A nanobody against a bacterial DUF2241 domain-containing protein

Our starting design is a nanobody that sits against a bacterial DUF2241 domain-containing protein, using all three CDR loops and a little of its framework. Every structure and binding outcome here comes from computational prediction, and none has been measured.

Here is the target: MSGETNLGVLLKSMKPVLREGEFVFITTRRSLLEVAPLEPLGLFHEEEGLTLILPREKAEAAGLPYTAVFRMLTLSVHSSLEAVGFLAAITNRLAARGISVNPVSAYFHDHLFVPSARAEESLALLVEFARGDASPG

And here is the starting binder, numbered sequentially along its chain: EVQLVESGGGLVQPGRSLTLSCAASGSTSSFYSDGWYRQAPGKQRELVAAINDDGISYADSVKGRFTISRDNAKNSIYLQMNSLRPEDTALYYCARHDFFPALKSYWGQGTQVTVSS

A model of the two together, with the target as the first chain:
């Protein structure tokens, strides 16, 4: 399935869902094989090492240090990896309120990691945005 | 198999300091983390501080007052607890979490810290 590319359709149908639980980003110089038992939610190779996304509870239970705590909003619409403007519109809306966003554009969905303290506000803003209730600007 | 033995707990007055020590023995992989956890009566065990080769973190309630450190040559983990408060009263556990080839956690017996006038 190729996913939706029309910006207007994506915004109206994105249906943001605030996932349960908190998440952390950590870094390690360990190999992919060594980190596999942690079953990270996400992993990205960087020159400095591996970035891992883990549930906060797992990191704490395993004594893994972290600094910042996030919650995850999943946009339920199937967005195309080739879609133009969708994430830009969303991140601009959140940035207007001073909310940082760490997006992950996955195969089926976009996932947004926002500061844990701003998660409910972020959800409300995106629900408003999807309905067309948001004021211009 | 890893064995962990805590020491250094006791009864202290508010505002005072304690140092907890954890002696580790046995073998682990090269990929592991160490942590201090605490459990007050009627509460769930909570992470207080964590340390590994990649970094250190603290629970918000102890940030600025507690310091975790590790001496790899002695295979020992320490928790320096300054400016102790009554709410720090708990059974404190040292734990080692070995990640490879599978997650396996080892816990000490715990050492009691009581902060009371």
């Amino acid at each position: 399935m190729s996913g939706e590319t029309n910006l207007g359709v994506l915004l109206k149908s994105m249906k943001p869902v605030l996932r349960e639980g908190e998440f952390v980003f950590i870094t390690t110089r360990r190999s992919l094989l060594e980190v596999a038992p942690l079953e990270p939610l996400g992993l990205f190779h960087e020159e400095e090492g591996l970035t891992l996304i883990l549930p906060r509870e797992k990191a704490e239970a395993a004594g893994l240090p972290y600094t910042a705590v996030f919650r995850m909003l999943t946009l339920s619409v199937h967005s195309s990896l080739e879609a133009v403007g969708f994430l830009a519109a969303i991140t601009n809306r959140l940035a207007a309120r001073g909310i940082s966003v760490n997006p992950v554009s996955a195969y089926f969905h976009d996932h947004l990691f926002v500061p844990s303290a701003r998660a409910e506000e972020s959800l409300a803003l995106l629900v408003e945005f999807a309905r067309g209730d948001a004021s211009p600007g | 198999e890893v064995q962990l033995v805590e020491s250094g707990g006791g009864l202290v007055q508010p505002g005072r300091s304690l140092t907890l020590s954890c002696a580790a023995s046995g073998s682990t992989s090269s990929f592991y983390s160490d942590g201090w956890y605490r459990q007050a009566p009627g509460k769930q065990r909570e992470l207080v501080a964590a340390i590994n080769d990649d970094g250190i973190s603290y629970a918000d309630s102890v940030k600025g007052r507690f310091t975790i450190s590790r001496d790899n040559a002695k295979n020992s983990i320490y928790l320096q607890m300054n400016s102790l408060r009554p709410e720090d009263t708990a059974l404190y556990y040292c734990a080692r979490h070995d990640f490879f080839p599978a997650l396996k956690s080892y816990w000490g017996q715990g050492t009691q810290v009581t902060v009371s006038s």

In CDR1, S30 hydrogen-bonds to target R30, F31 lies against target R30, E34, V35 and L38, and S33 bonds to the backbone of target G63. In CDR2, D53 forms a salt bridge with target R30, D54 bonds to target T28, and A50, N52 and S57 gather around target P65. In CDR3, H97 bonds to the backbone of target A61, while F99 and F100 rest on the target's helices. Framework residues Y37 and L47 meet target E60.

We begin with S29A/I56T/D98L, and the binder is predicted to bind far less avidly. Binder S29 and D98 had no steady contacts, and I56 only brushed target P65, yet the new design has no reliable placement on the target. The contacts don't explain this loss, and we keep the starting design.

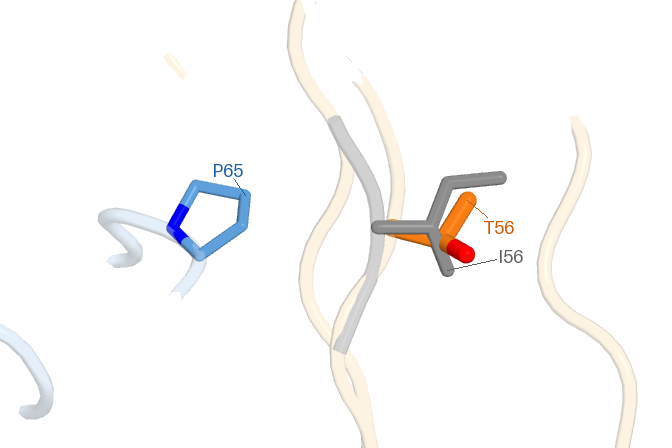
Binder mutation I56T is overlaid on the earlier pose near target P65, with the old side chain gray, the new one orange and the target blue. The close-ups each come from a single predicted structure, whose polar contacts are dashed; the discussion ignores those that don't recur across predictions.

S33T/F99Y, compared with the best design so far, produces much looser predicted binding. Binder S33 sat against target G63, and F99 against the nonpolar L38, A62 and L64 of the target. No dependable pose remains. An added methyl group may crowd the first site, or a hydroxyl may suit the second poorly.

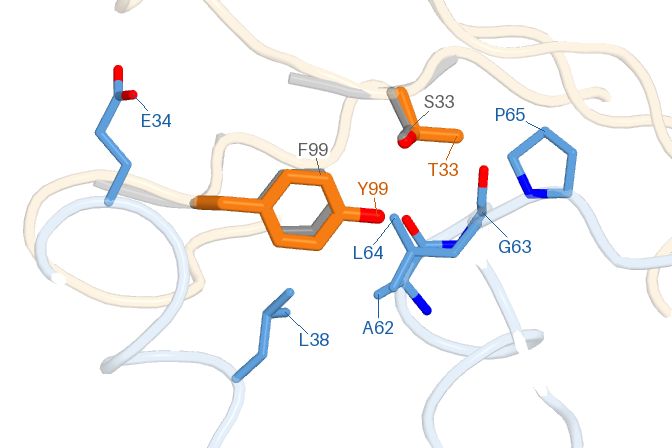
F99Y and S33T are overlaid on the earlier pose beside target L38, A62, G63 and L64.

A50Y/I51D/L103Y renders the binder far less sticky in the model. Binder A50 fitted against target G63 and P65, while I51 and L103 made only glancing contacts. The new arrangement is uncertain, but tyrosine may be too large for alanine's place, and a charge at 51 could disturb the nanobody's fold.

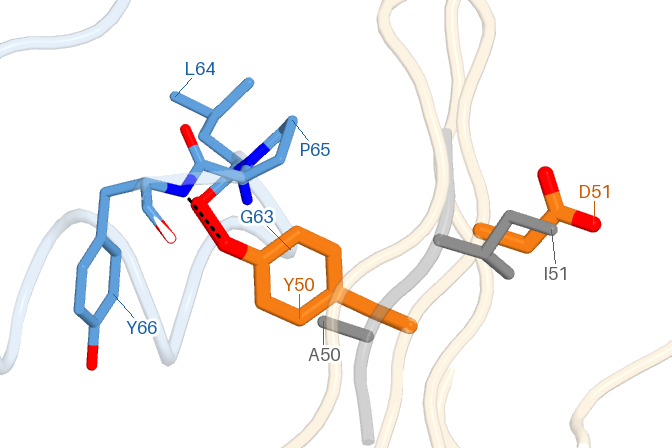
A50Y and I51D appear with target G63 through Y66.

With S33H/G55L, we expect much less avid binding. The binder gives up the serine that bonded to target G63 and adds a side chain where glycine skimmed target P65. Either could crowd this target loop, though the model cannot place the design with confidence.

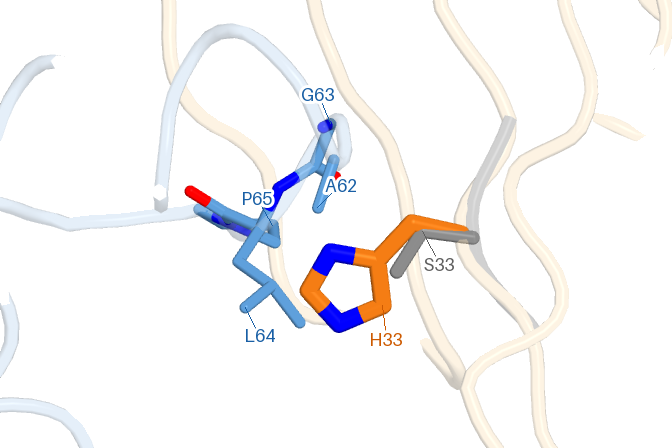
S33H is superimposed on the earlier pose by target A62 through P65.

S33L/G55W gives far looser computed binding than the best design so far. Again the pose is unresolved. Leucine's side chain cannot hydrogen-bond to target G63, and tryptophan is a very bulky replacement for glycine, so both are plausible causes.

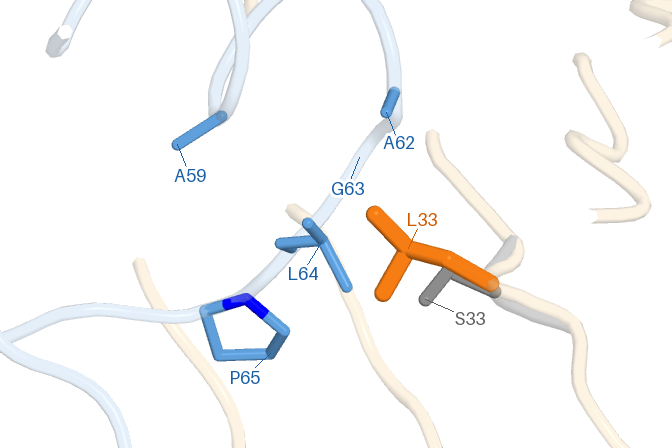
S33L is superimposed on the earlier pose near target A62 through P65.

S30Q/D54Q/H97F is predicted to make the binder much less sticky. The original residues hydrogen-bonded to target R30, T28 and A61, respectively, and no trustworthy pose replaces that arrangement. Glutamine can still form such bonds and a phenylalanine side chain cannot, so H97F is a suspect, although it isn't isolated.

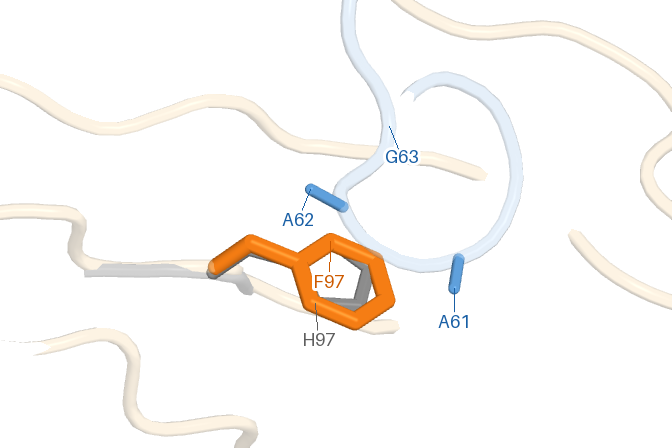
H97F is set on the earlier pose beside target A61, A62 and G63.

With D53N/H97S/F100H, the modelled binder holds the target far less avidly. Asparagine removes the charge that paired with target R30, serine may fall short of target A61, and histidine puts a more polar ring where F100 met target L33 and E34. Without a settled pose, these remain inferences.

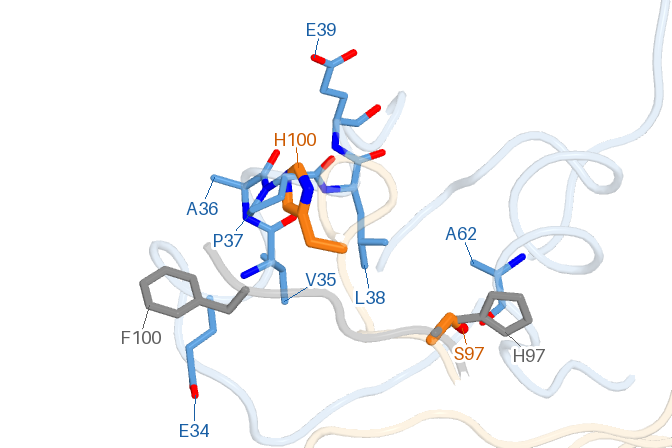
F100H and H97S are set on the earlier pose near target E34, P37, L38 and A62.

H97F/F100N produces looser predicted binding than the best design so far, a clear drop though a smaller one. Its placement is also uncertain. The binder loses the histidine that bonded to target A61 and the ring that covered target L33 and E34, and either loss may matter.

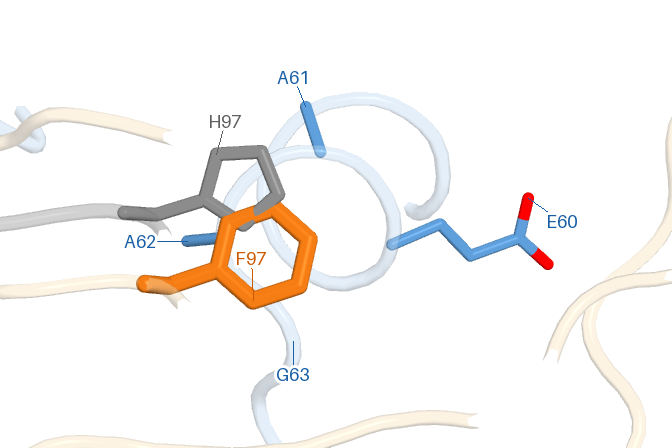
H97F appears with target E60 through G63.

D54Y/H97F leaves the binder far less sticky, according to the prediction. It replaces the hydrogen-bond partners of target T28 and A61, and no clear pose emerges. All three designs with H97F have lost ground, which suggests that a ring alone cannot stand in for histidine, although each carries other mutations.

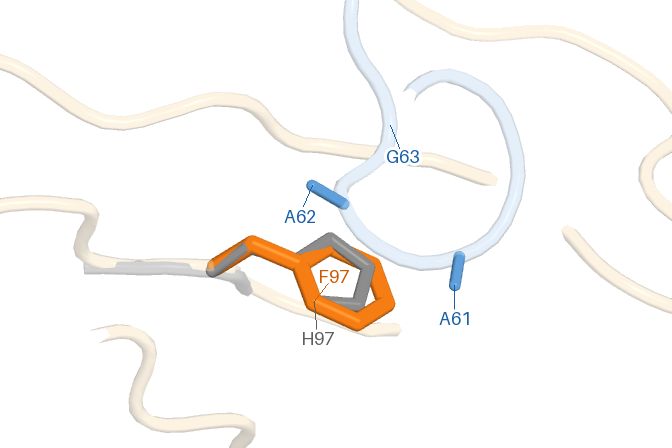
H97F is overlaid on the earlier pose next to target A61 through G63.

With F31R/S33F/A50V, the binder is expected to bind much less avidly. Arginine brings a positive charge to where F31 lay against target R30, V35 and L38, and the other mutations enlarge small residues beside target G63. Repulsion and crowding are reasonable guesses, with no firm pose to check them against.

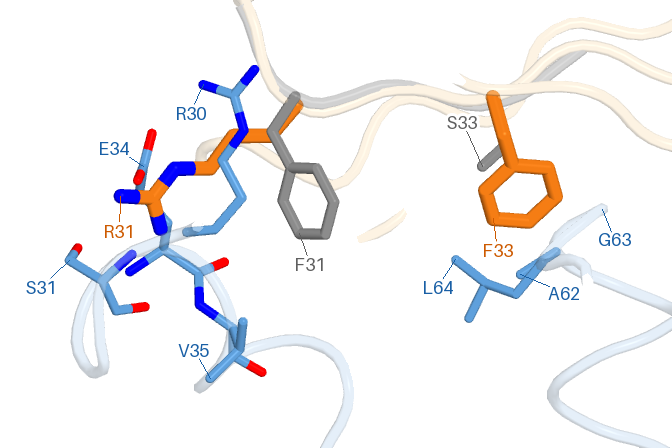
S33F and F31R are overlaid on the earlier pose with target R30, E34, V35 and G63.

F31M/L103T, set against the best design so far, gives much looser modelled binding. Flexible methionine may not reproduce the flat face that F31 offered target V35 and L38. Threonine shortens a binder leucine that only grazed target P37 and A62. The new contacts cannot be assigned reliably.

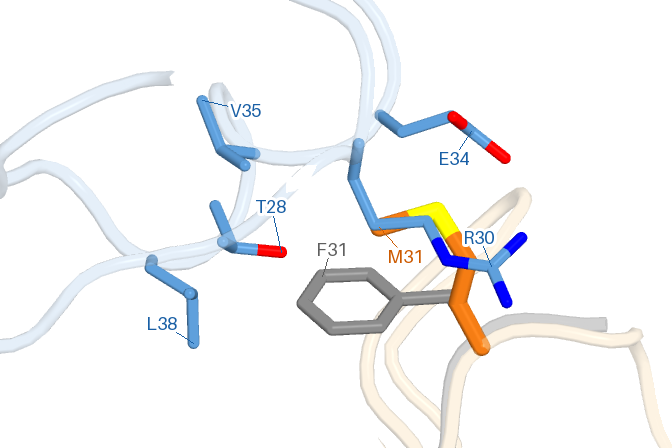
F31M is placed on the earlier pose among target R30, E34, V35 and L38.

F31Y/I51S/A102I makes the binder far less sticky in the computation. Tyrosine keeps the ring that lay by target V35 and L38, but its hydroxyl may be hard to accommodate. Binder I51 and A102 scarcely reached the target, so their replacements might act through loop shape. No convincing pose helps us decide.

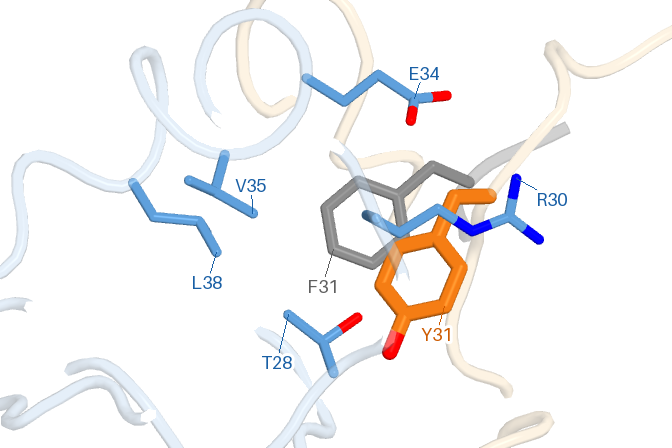
F31Y is placed on the earlier pose among target R30, E34, V35 and L38.

With S30D/D54E/S57T, the binder is predicted to bind about as before. Binder D30 keeps the backbone hydrogen bond to target R30 but loses the one from serine's side chain. Binder E54 still bonds to target T28, leaves T27 and reaches the backbone of R29. Binder T57 stays against target P65 and Y66 and adds a bond to the Y66 backbone. This polar edge seems tolerant, but new hydrogen bonds need not bring a net gain. The starting design remains our best.

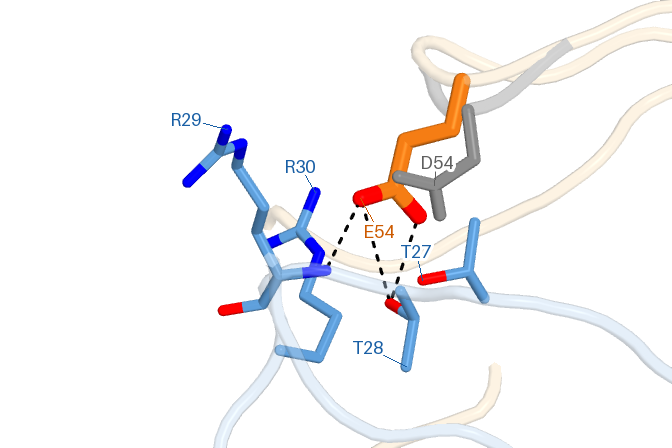
D54E appears with target T27 through R30.

H97I/F99T/A102W produces far looser predicted binding than the best design so far. Isoleucine cannot keep histidine's bond to target A61, threonine offers target L38, A62 and L64 less nonpolar surface, and tryptophan adds bulk near target P37. Any of these might explain why the model finds no secure fit.

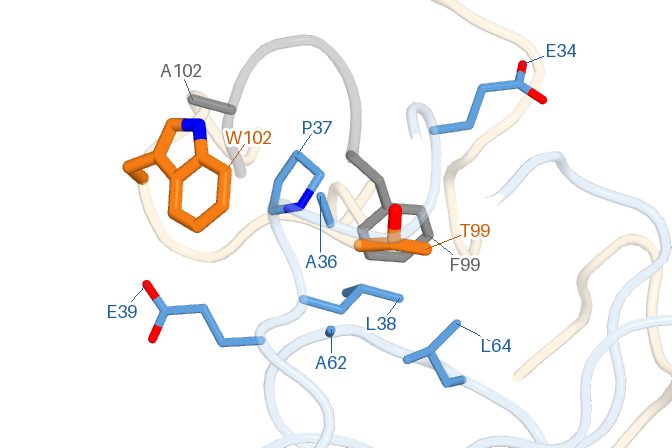
A102W and F99T are superimposed on the earlier pose near target P37, L38, A62 and L64.

N52I/S105I renders the modelled binder much less sticky. Binder N52 rested on target P65, and S105 only just reached target A61. Branched isoleucine may fit poorly even beside these nonpolar residues, but the pose is uncertain and the old contacts offer little explanation.

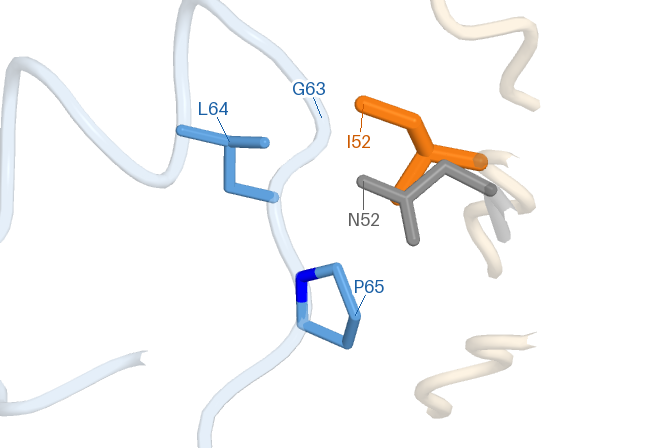
N52I appears with target G63, L64 and P65.

With D53E/D54Q/F100I, the binder is predicted to bind far more avidly, and we carry all three mutations forward. Binder E53 keeps the salt bridge to target R30. Binder Q54 still lies against target T27 and T28, without the hydrogen bond. Binder I100 retains target E34 but loses L33, and binder F31 loses target L38. The contacts alone therefore don't explain the gain. Perhaps the longer glutamate reaches arginine more comfortably, or a neutral residue at 54 is easier to bury. D54Q also appeared in a much poorer design, so its company seems to matter.

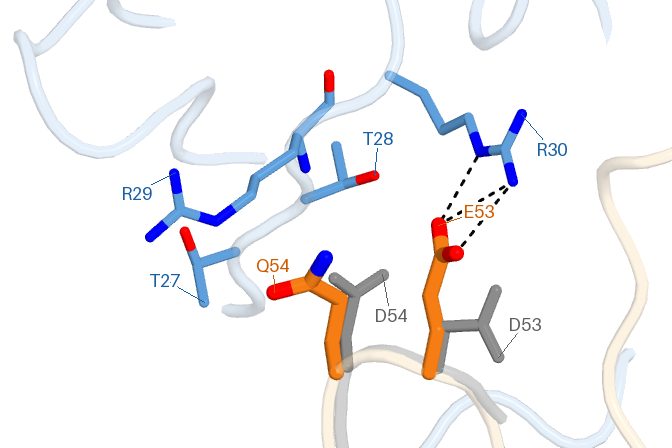
D54Q and D53E appear with target T27 through R30.

S33D/S105D, added to this new best design, gives much looser computed binding. Binder S105 had no steady contact, while S33 still bonded to the backbone of target G63. Aspartate may put an unpaired charge against that backbone, though we have no reliable pose. Every replacement for S33 has been larger and has come in a much poorer design, which suggests a tight space.

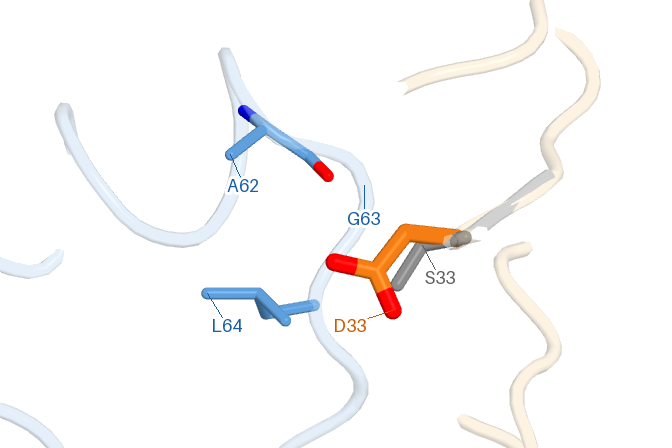
S33D is overlaid on the earlier pose by target A62, G63 and L64.

F99L/I100F is predicted to make the binder far stickier than the best design so far, and we keep both mutations. Where binder F99 pressed against target L38, A62 and L64, leucine touches them only lightly, along with E34 and P37. The restored F100 covers target L33, E34 and P37, and binder L103 now settles on target P37 and L38. A smaller residue at 99 may let its neighbors seat better, but we cannot separate that from the ring's return.

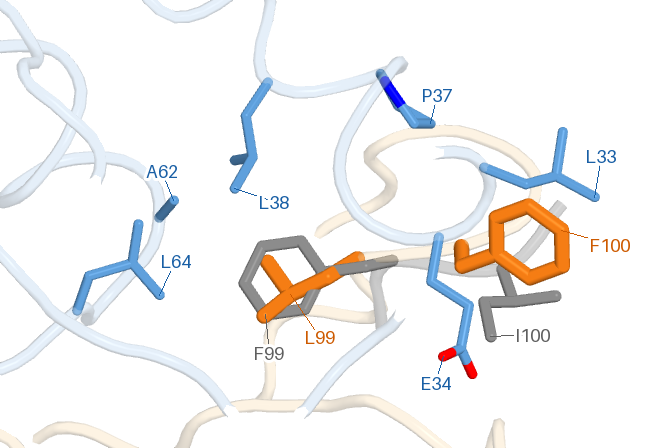
F99L and I100F appear with target L33, E34, P37, L38, A62 and L64.

The best design overall is therefore D53E/D54Q/F99L, with a confidently modelled interface and far stronger predicted binding than the start.

Here is its sequence: EVQLVESGGGLVQPGRSLTLSCAASGSTSSFYSDGWYRQAPGKQRELVAAINEQGISYADSVKGRFTISRDNAKNSIYLQMNSLRPEDTALYYCARHDLFPALKSYWGQGTQVTVSS

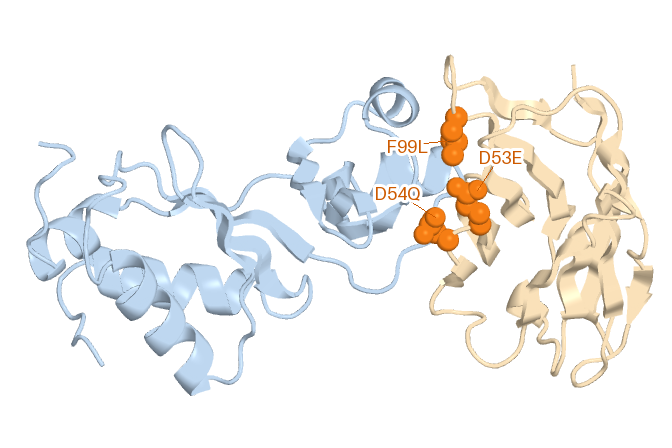
The whole final complex shows the target in pale blue and the binder in pale orange, with the D53E, D54Q and F99L side chains as orange spheres.

So what does this target want? Around target R30 and T28, the predictions favor a binder with phenylalanine at 31, a backbone hydrogen bond from 30, and a salt-bridging glutamate at 53 together with glutamine at 54. On target L33, E34, P37 and L38, they favor nonpolar cover from binder F100 and L103, with the smaller leucine beside them at 99. Along target E60 to Y66, they favor hydrogen bonds to the backbone from binder S33, Y37, S57 and H97, with compact A50 and N52 against target P65.

Modest polar changes at binder positions 30, 54 and 57 appear tolerated. The predictions argue against adding bulk at 33, 50 or 55, replacing F31 or H97, or making 99 and 100 more polar. Because every design changes several residues together, each of these preferences is an inference from combinations.